# An antibody Fv against Flavobacteriaceae immunity protein 50

## The starting design

The starting design was an antibody Fv lying across the strands and neighbouring loops of immunity protein 50, from a Flavobacteriaceae polymorphic toxin system. All structures and binding effects described here were computed, not measured.

Target: MQDSNVVSRIELLIRKDNSTEKSFVLSQCDYSFNMDYYTEEKKPIDVNFSGTTKMVNDPIFIEWISNQPGEWSGYAKVFHREQETPSISLVFNKATVVSFSQSFSEYNSHSDAYFSMILKDVTFNDVKLH

Starting design: VH: QVQLQESGAEVMKPGASVKISCKATGYTFTDYNMEWVKQRPGHGLEWIGEIVIDDGEPYYNEKFKGKATFTADTSSNTAYMQLSSLTSEDSAVYYCARAVFILQYWGQGTTLTVSS VL: DIELTQSPATLSVTPGDSVSLSCRASQSVSMFLHWYQQKSHESPRLLIKYTDNLASGIPSRFSGSGSGTDFTLSINSVETEDFGMYFCQQSLSIFLTFGGGTKLEIK

This is the structural model for those sequences.
Amino acid sequence: MQDSNVVSRIELLIRKDNSTEKSFVLSQCDYSFNMDYYTEEKKPIDVNFSGTTKMVNDPIFIEWISNQPGEWSGYAKVFHREQETPSISLVFNKATVVSFSQSFSEYNSHSDAYFSMILKDVTFNDVKLH
Amino acid sequence: QVQLQESGAEVMKPGASVKISCKATGYTFTDYNMEWVKQRPGHGLEWIGEIVIDDGEPYYNEKFKGKATFTADTSSNTAYMQLSSLTSEDSAVYYCARAVFILQYWGQGTTLTVSS
Amino acid sequence: DIELTQSPATLSVTPGDSVSLSCRASQSVSMFLHWYQQKSHESPRLLIKYTDNLASGIPSRFSGSGSGTDFTLSINSVETEDFGMYFCQQSLSIFLTFGGGTKLEIK
């Protein structure tokens, strides 16, 4: 009944350095926050982020997994139908890819790449997470 | 090296239609959107809309709905914008630009002159 | 639509001066504000992306700052090749918009 609850677009940008970045339109994503309730030490809140993109001939995810120190930055935006601005904005200064997989099928005209990553130093909808 | 090559300048009469092309080289055409921008002296830059090349879905600025139509041909790596029912208000320079979110690479511009 | 208002409309300076150009958004665009330069008879060129990230090949005399609704492009020690038009553009919205531009001209 509220068509505005349908996701219409998911944008992901990852940036290796000031001169190198790649942008993706994702078909789905999810995120979660992990809190450590059992320690008195205040720790930054990390965000687990995963998503699906169509297979691209771009080695950036493989480069990211194979040799990155975790200095990659970027953002994700989720837009809902009939909204001009994103309902969810994740801006991160560090990201580490935890997994990357692709699937192929001889009877499917689409091949999807699945990835997961840990985001650090995150701002969620203009709220800085610690 | 990314390059966007637009079709040449056009002189058209009111009421006609014109189709401007934008040929892309130096990257995987289907990985990026193509944006279209209008520039008139005294009016600055106006975003006409974009086409998501991968699925062919166009998105138009409301001001240009019914005026502009976007298409793309992935076999020739060429995006097209058709402008219909031309008036003198359509006289402008038209740019294509490659974006996902920022307009990093621009075509050279196509000058359209509509006069009787 | 998110409106971007640039000021001043025209800025007359002597080479060697340092200048600041303003862009104000009608609502917050977070850090999704970009700057372009356009010289006479040329296509726009990306200068600054995401508020303060210098685009590839752009001289370090250009810098950007701001957040939310108020943004500034700064040029330290203007050179003769810097004269022309400067536009801001927001990409928070799926519908992109540009500012009206600031003309930087020789005094």
């Amino acid at each position: 009944m509220q068509d505005s609850n349908v996701v219409s677009r998911i944008e992901l940008l990852i940036r290796k350095d000031n001169s190198t970045e790649k942008s993706f339109v994702l078909s789905q994503c999810d995120y979660s926050f992990n809190m450590d309730y059992y320690t008195e030490e205040k720790k930054p809140i990390d965000v687990n982020f995963s998503g699906t993109t169509k297979m691209v001939n771009d080695p950036i995810f493989i480069e990211w997994i194979s040799n990155q120190p975790g200095e990659w930055s970027g953002y994700a935006k989720v837009f809902h139908r009939e909204q001009e601005t994103p309902s969810i904005s994740l801006v991160f200064n560090k990201a580490t890819v935890v997994s990357f997989s692709q699937s192929f099928s001889e009877y499917n005209s689409h091949s999807d790449a699945y990835f997961s990553m840990i985001l650090k130093d995150v701002t969620f909808n203009d709220v800085k997470l610690h | 090296q990314v390059q966007l090559q637009e079709s040449g300048a056009e002189v058209m009469k009111p009421g006609a239609s014109v189709k401007i092309s934008c040929k892309a080289t130096g990257y995987t055409f289907t990985d990026y959107n193509m944006e279209w921008v209008k520039q008139r002296p005294g009016h600055g830059l106006e975003w006409i809309g974009e086409i998501v090349i991968d699925d062919g879905e166009p998105y138009y600025n409301e001001k240009f709905k019914g005026k502009a139509t976007f298409t793309a041909d992935t076999s020739s790596n060429t995006a097209y914008m058709q402008l219909s029912s031309l008036t003198s208000e359509d006289s402008a320079v038209y740019y294509c630009a490659r974006a996902v979110f920022i307009l990093q690479y621009w075509g050279q511009g196509t000058t359209l002159t509509v006069s009787s | 639509d998110i409106e971007l208002t640039q000021s001043p409309a025209t800025l007359s300076v002597t080479p060697g001066d340092s200048v600041s150009l303003s862009c104000r958004a009608s609502q917050s665009v977070s850090m999704f504000l970009h700057w372009y330069q356009q010289k006479s008879h040329e296509s726009p060129r990306l200068l600054i992306k995401y508020t303060d990230n210098l685009a590839s090949g752009i001289p370090s005399r250009f810098s950007g700052s701001g957040s939310g609704t108020d943004f500034t492009l700064s040029i330290n020690s203007v050179e003769t090749e810097d004269f022309g038009m400067y536009f801001c553009q927001q990409s928070l919205s799926i519908f992109l918009t540009f500012g009206g531009g600031t003309k930087l001209e020789i005094k």

H: and L: mark the binder's heavy and light chains, each numbered sequentially; unprefixed residues are the target's. H:Phe101, L:Phe32 and L:Tyr50 surrounded Tyr75. Salt bridges joined H:Glu50 to Arg9 and L:Lys49 to Glu21, while CDR-L3 followed the Glu84–Pro86 loop.

## The patch around Tyr75

In silico, the first candidate, H:Asp31Leu with H:Phe101Leu and L:Phe32His, had far lower affinity than the start. H:Asp31 had no steady partner, but H:Phe101 had covered Glu11, Ser23 and Tyr75, and L:Phe32 had rested against Tyr75 and Lys77. No reliable pose emerged, perhaps because smaller side chains covered these strands poorly.

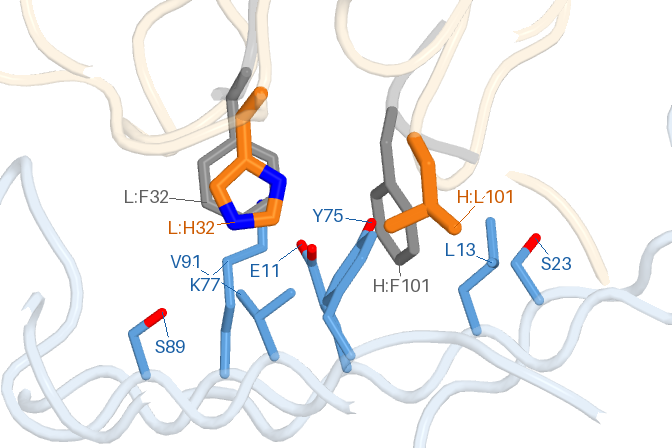
H:Phe101Leu and L:Phe32His near Tyr75 and Lys77, with old side chains gray, new ones orange and target residues blue. Throughout, dashed lines are the polar contacts of just the one model drawn; the text goes by what most predictions agree on, which may be fewer bonds.

Modelled with the target, H:Val100Ala with L:Tyr50Val was seemingly a weaker binder. The alanine only grazed Ser23, where valine had packed. L:Val50 still met Tyr75 but lost the tyrosine's hydrogen bond to it and its packing against Leu13, a plausible cost.

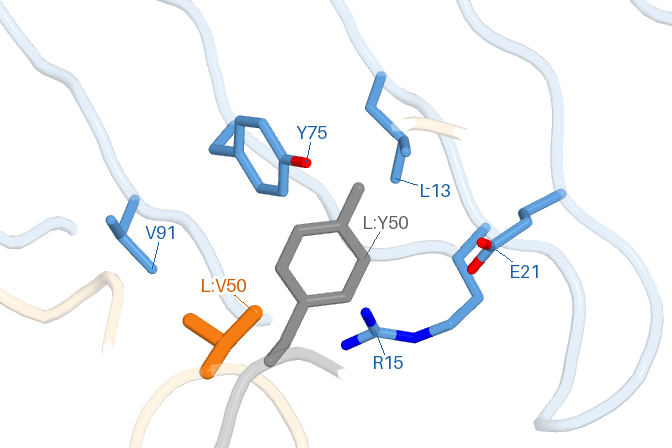
L:Tyr50Val beside Leu13 and Tyr75.

For H:Phe101Leu with L:Tyr50Ala, predicted affinity fell sharply. The pose was uncertain, but removing rings from both sides of Tyr75 probably left it little support.

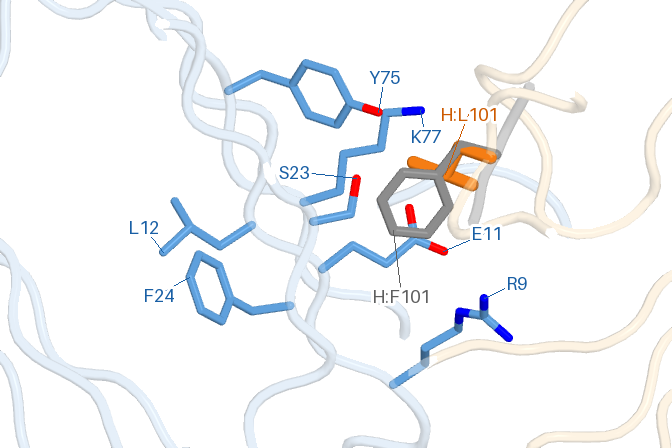
H:Phe101Leu near Glu11, Ser23 and Tyr75.

Together, H:Phe101Leu, L:Phe32Asn and L:Tyr50Phe greatly hindered modelled binding. L:Phe50 kept a ring but lacked the hydroxyl, and the other rings around Tyr75 were gone. Without a trustworthy pose, these losses could not be weighed.

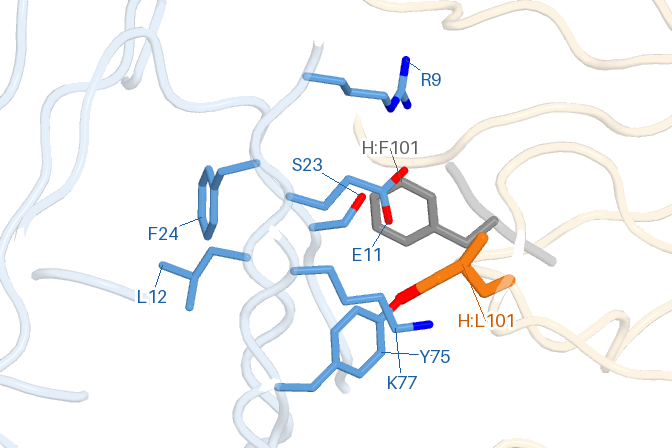
H:Phe101Leu among Glu11, Ser23, Phe24 and Tyr75.

## The salt bridges and the Glu84–Pro86 loop

The candidate with H:Glu50Ile, L:Phe32Gln and L:Ile94Glu looked like a far worse binder in the model. It could not be placed confidently. It removed the charge paired with Arg9 and a ring beside Tyr75, and put an acid where isoleucine had packed against Arg9 and Phe79, close to the acidic Glu84.

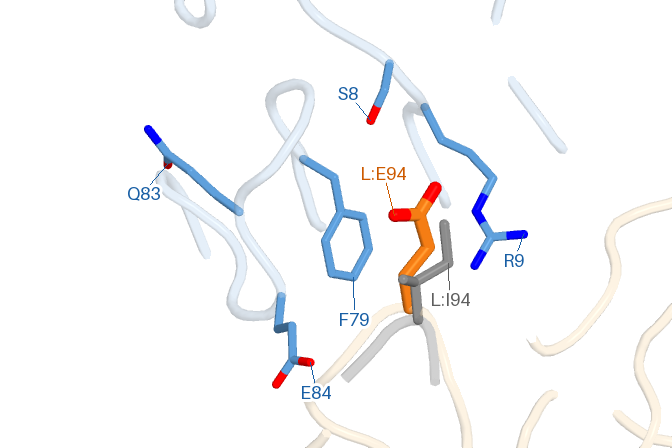
L:Ile94Glu near Arg9, Phe79 and Glu84.

It seemed that L:Lys49Arg with L:Leu92Ile left computed affinity much lower. The originals had paired with Glu21 and packed against Thr85 and Pro86, respectively. Both swaps were conservative and no dependable pose resulted, so the contacts did not explain the drop.

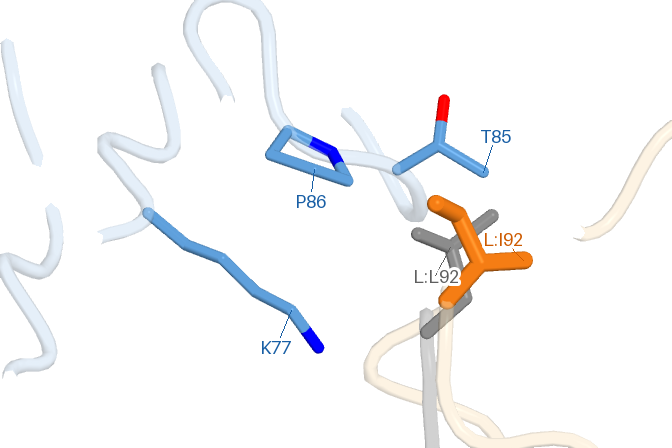
L:Leu92Ile beside Lys77, Thr85 and Pro86.

In silico, affinity with L:Phe32Leu, L:Leu92Lys and L:Ser93Asn declined steeply. L:Ser93 had hydrogen-bonded to the Glu84 backbone. The pose was unresolved, though losing a ring and adding positive charge near Lys77 may both have hurt.

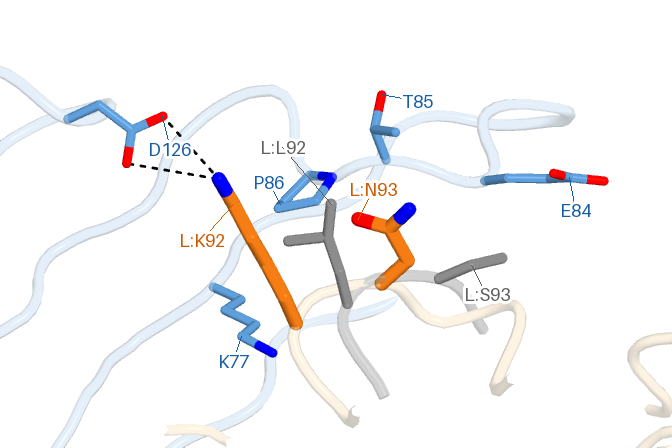
L:Leu92Lys and L:Ser93Asn near Lys77, Glu84 and Pro86.

Modelled in complex, H:Phe101Tyr with L:Ser93His and L:Phe95Asn appeared to bind far more weakly. L:Ser93 and L:Phe95 had both leaned on Glu84, so that grip may have loosened, but no reliable pose showed it.

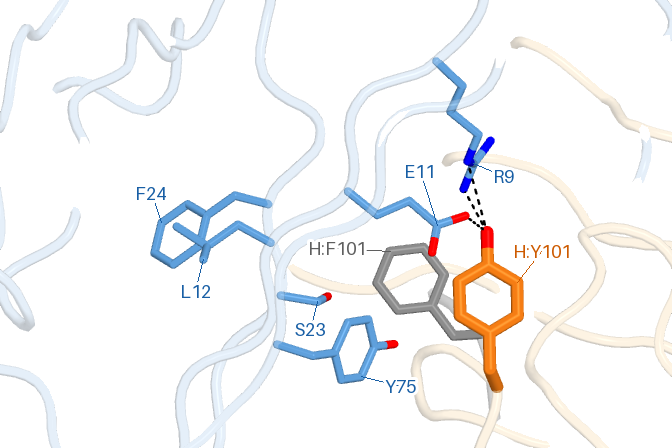
H:Phe101Tyr near Glu11, Ser23 and Tyr75.

For H:Phe101Tyr with L:Ile94Tyr, expected affinity dropped. The placement was again uncertain. An added hydroxyl near Glu11, or a bulky ring between Arg9 and Phe79, might have fitted badly.

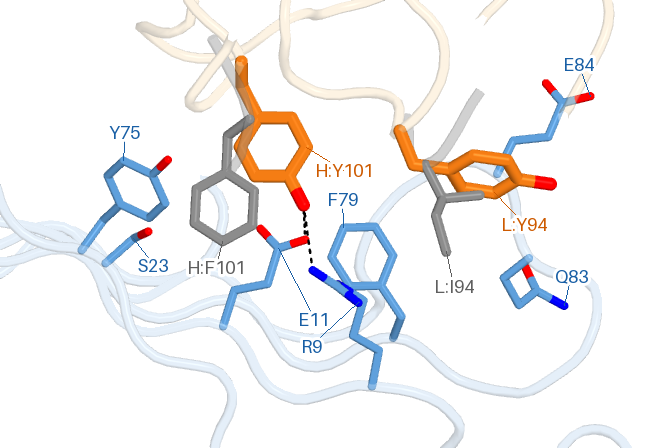
H:Phe101Tyr and L:Ile94Tyr with Arg9, Glu11, Tyr75 and Phe79.

L:Leu92Gly with L:Phe95Leu was predicted to hinder binding severely. Glycine offered nothing to pack against Thr85 and Pro86, and leucine offered Glu84 less surface than phenylalanine had. With no settled pose, weaker packing remained an inference.

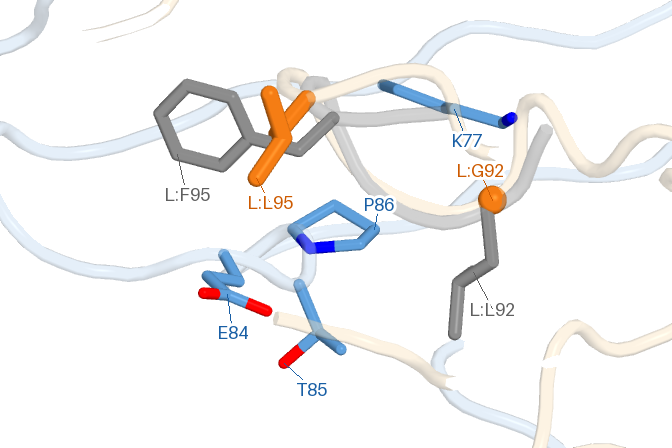
L:Leu92Gly and L:Phe95Leu along Glu84, Thr85 and Pro86.

The H:Phe101Arg and L:Ser91Tyr candidate looked like a much poorer binder computationally, and its pose was doubtful. Arginine replaced the ring on the strands with a flexible charge, while tyrosine may have crowded the backbone hydrogen bond from L:Ser91 to Lys77. The start remained the best design so far.

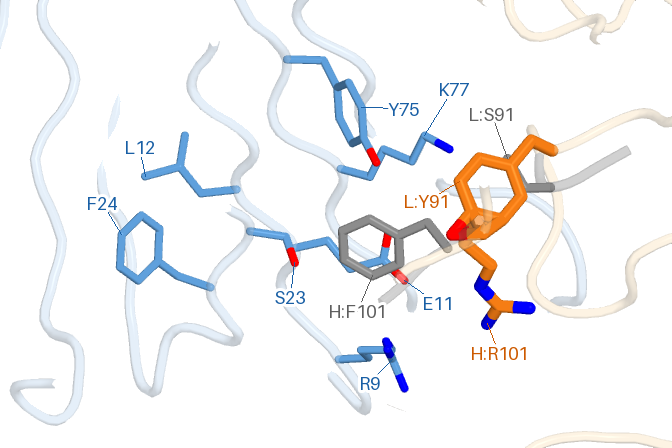
H:Phe101Arg and L:Ser91Tyr near Glu11, Tyr75 and Lys77.

## The rim and its neighbours

H:Asn33Leu, H:Asp54Glu and L:Asn53Ile together appeared to leave predicted affinity higher. H:Leu33 packed against Val25, whereas asparagine had only brushed Arg9. The longer H:Glu54 turned a glancing contact with Lys54 into packing against Lys54 and Met55, and hydrogen-bonded to His110. L:Ile53 traded a hydrogen bond to Asn18 for packing, and CDR-H1 picked up Lys22 and Asn57. A wider footprint probably helped, and all three swaps were carried forward.

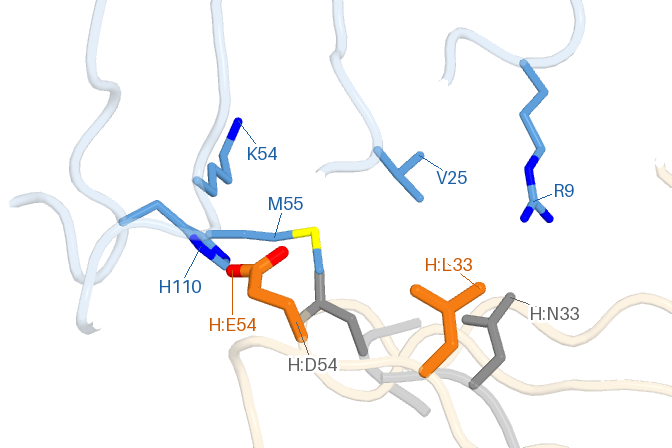
H:Asp54Glu and H:Asn33Leu with Val25, Lys54, Met55 and His110.

In silico, the affinity of H:Glu50Tyr with L:Tyr50Trp declined relative to the best design so far. The salt bridge to Arg9 became a neutral hydrogen bond. Tryptophan kept Leu13 and Tyr75 but lost the hydrogen bond to Tyr75 and the packing against Arg15 that the tyrosine had by then acquired. CDR-H1 also let go of Lys22 and Asn57. Larger rings apparently could not replace matched polar groups, and both swaps were dropped.

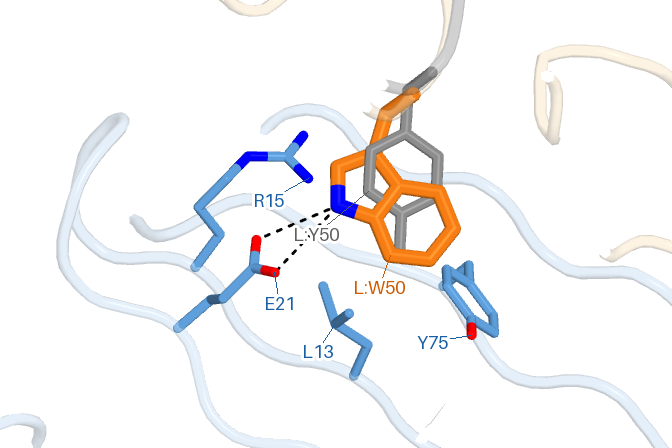
L:Tyr50Trp beside Leu13, Arg15 and Tyr75.

Modelled on the target, H:Val100Gly with L:Ser30Glu was seemingly a stronger binder. L:Ser30 had by then hardly reached Asp126; glutamate packed against it and hydrogen-bonded to Ser89, which may have outweighed the like charges. Glycine only skimmed Leu13 and Ser23, and H:Leu33 lost Val25. Bulk at H:100 thus seemed dispensable, pointing to L:Tyr50Val as the likelier cost in the earlier H:Val100Ala candidate. Both new swaps were kept.

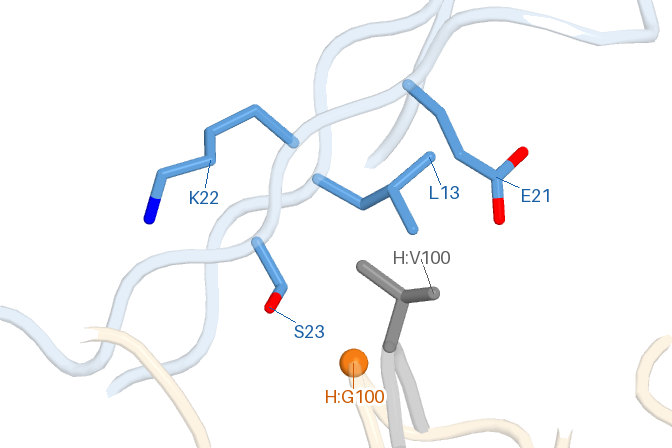
H:Val100Gly near Leu13 and Ser23.

For H:Glu54Met with L:Leu92Tyr, predicted affinity rose over the best design so far. Methionine kept the packing against Lys54 and Met55 without the His110 hydrogen bond, suggesting that reach mattered more than charge. L:Tyr92 retained Thr85 and Pro86 and added a backbone hydrogen bond to Lys77. H:Tyr59 gained a hydrogen bond to the Ser8 backbone, while H:Asp31 lost those to Lys22 and Asp58. Both swaps were kept, their separate contributions unknown.

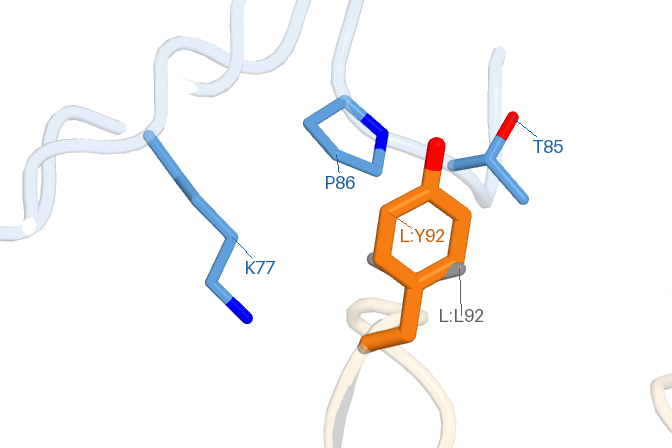
L:Leu92Tyr beside Lys77, Thr85 and Pro86.

## The final complex

The best design overall carried H:Asn33Leu, H:Asp54Met, H:Val100Gly, L:Ser30Glu, L:Asn53Ile and L:Leu92Tyr. It had a confidently modelled interface and was predicted to bind far better than the start.

Final design: VH: QVQLQESGAEVMKPGASVKISCKATGYTFTDYLMEWVKQRPGHGLEWIGEIVIMDGEPYYNEKFKGKATFTADTSSNTAYMQLSSLTSEDSAVYYCARAGFILQYWGQGTTLTVSS VL: DIELTQSPATLSVTPGDSVSLSCRASQSVEMFLHWYQQKSHESPRLLIKYTDILASGIPSRFSGSGSGTDFTLSINSVETEDFGMYFCQQSYSIFLTFGGGTKLEIK

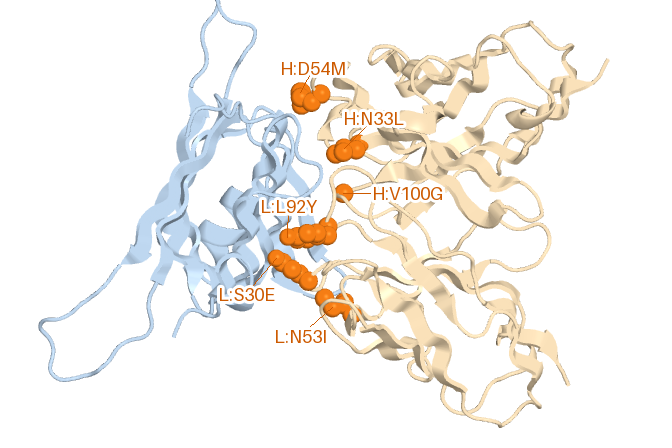
The final complex, with the target pale blue, the binder pale orange and side chains that differ from the start as orange spheres.

## What this target wants

The predictions favored an aromatic core around Tyr75: phenylalanine at H:101, which finally spanned Glu11–Leu13 and Ser23–Val25, phenylalanine at L:32, and a hydrogen-bonding tyrosine at L:50. They also favored keeping H:Glu50 opposite Arg9 and L:Lys49 opposite Glu21. Along Lys77 and the Glu84–Pro86 loop, the preferred pattern was small serines at L:91 and L:93, tyrosine at L:92, and hydrophobic L:Ile94 and L:Phe95.

The rim accepted more change, with long side chains at H:54 and L:30, hydrophobic ones at H:33 and L:53, and glycine at H:100. Since swaps always came in groups, no position's preference was isolated. On these predictions, the changes to avoid were replacing the core rings, even with other aromatics, disturbing the salt bridges, and stripping the packing from CDR-L3.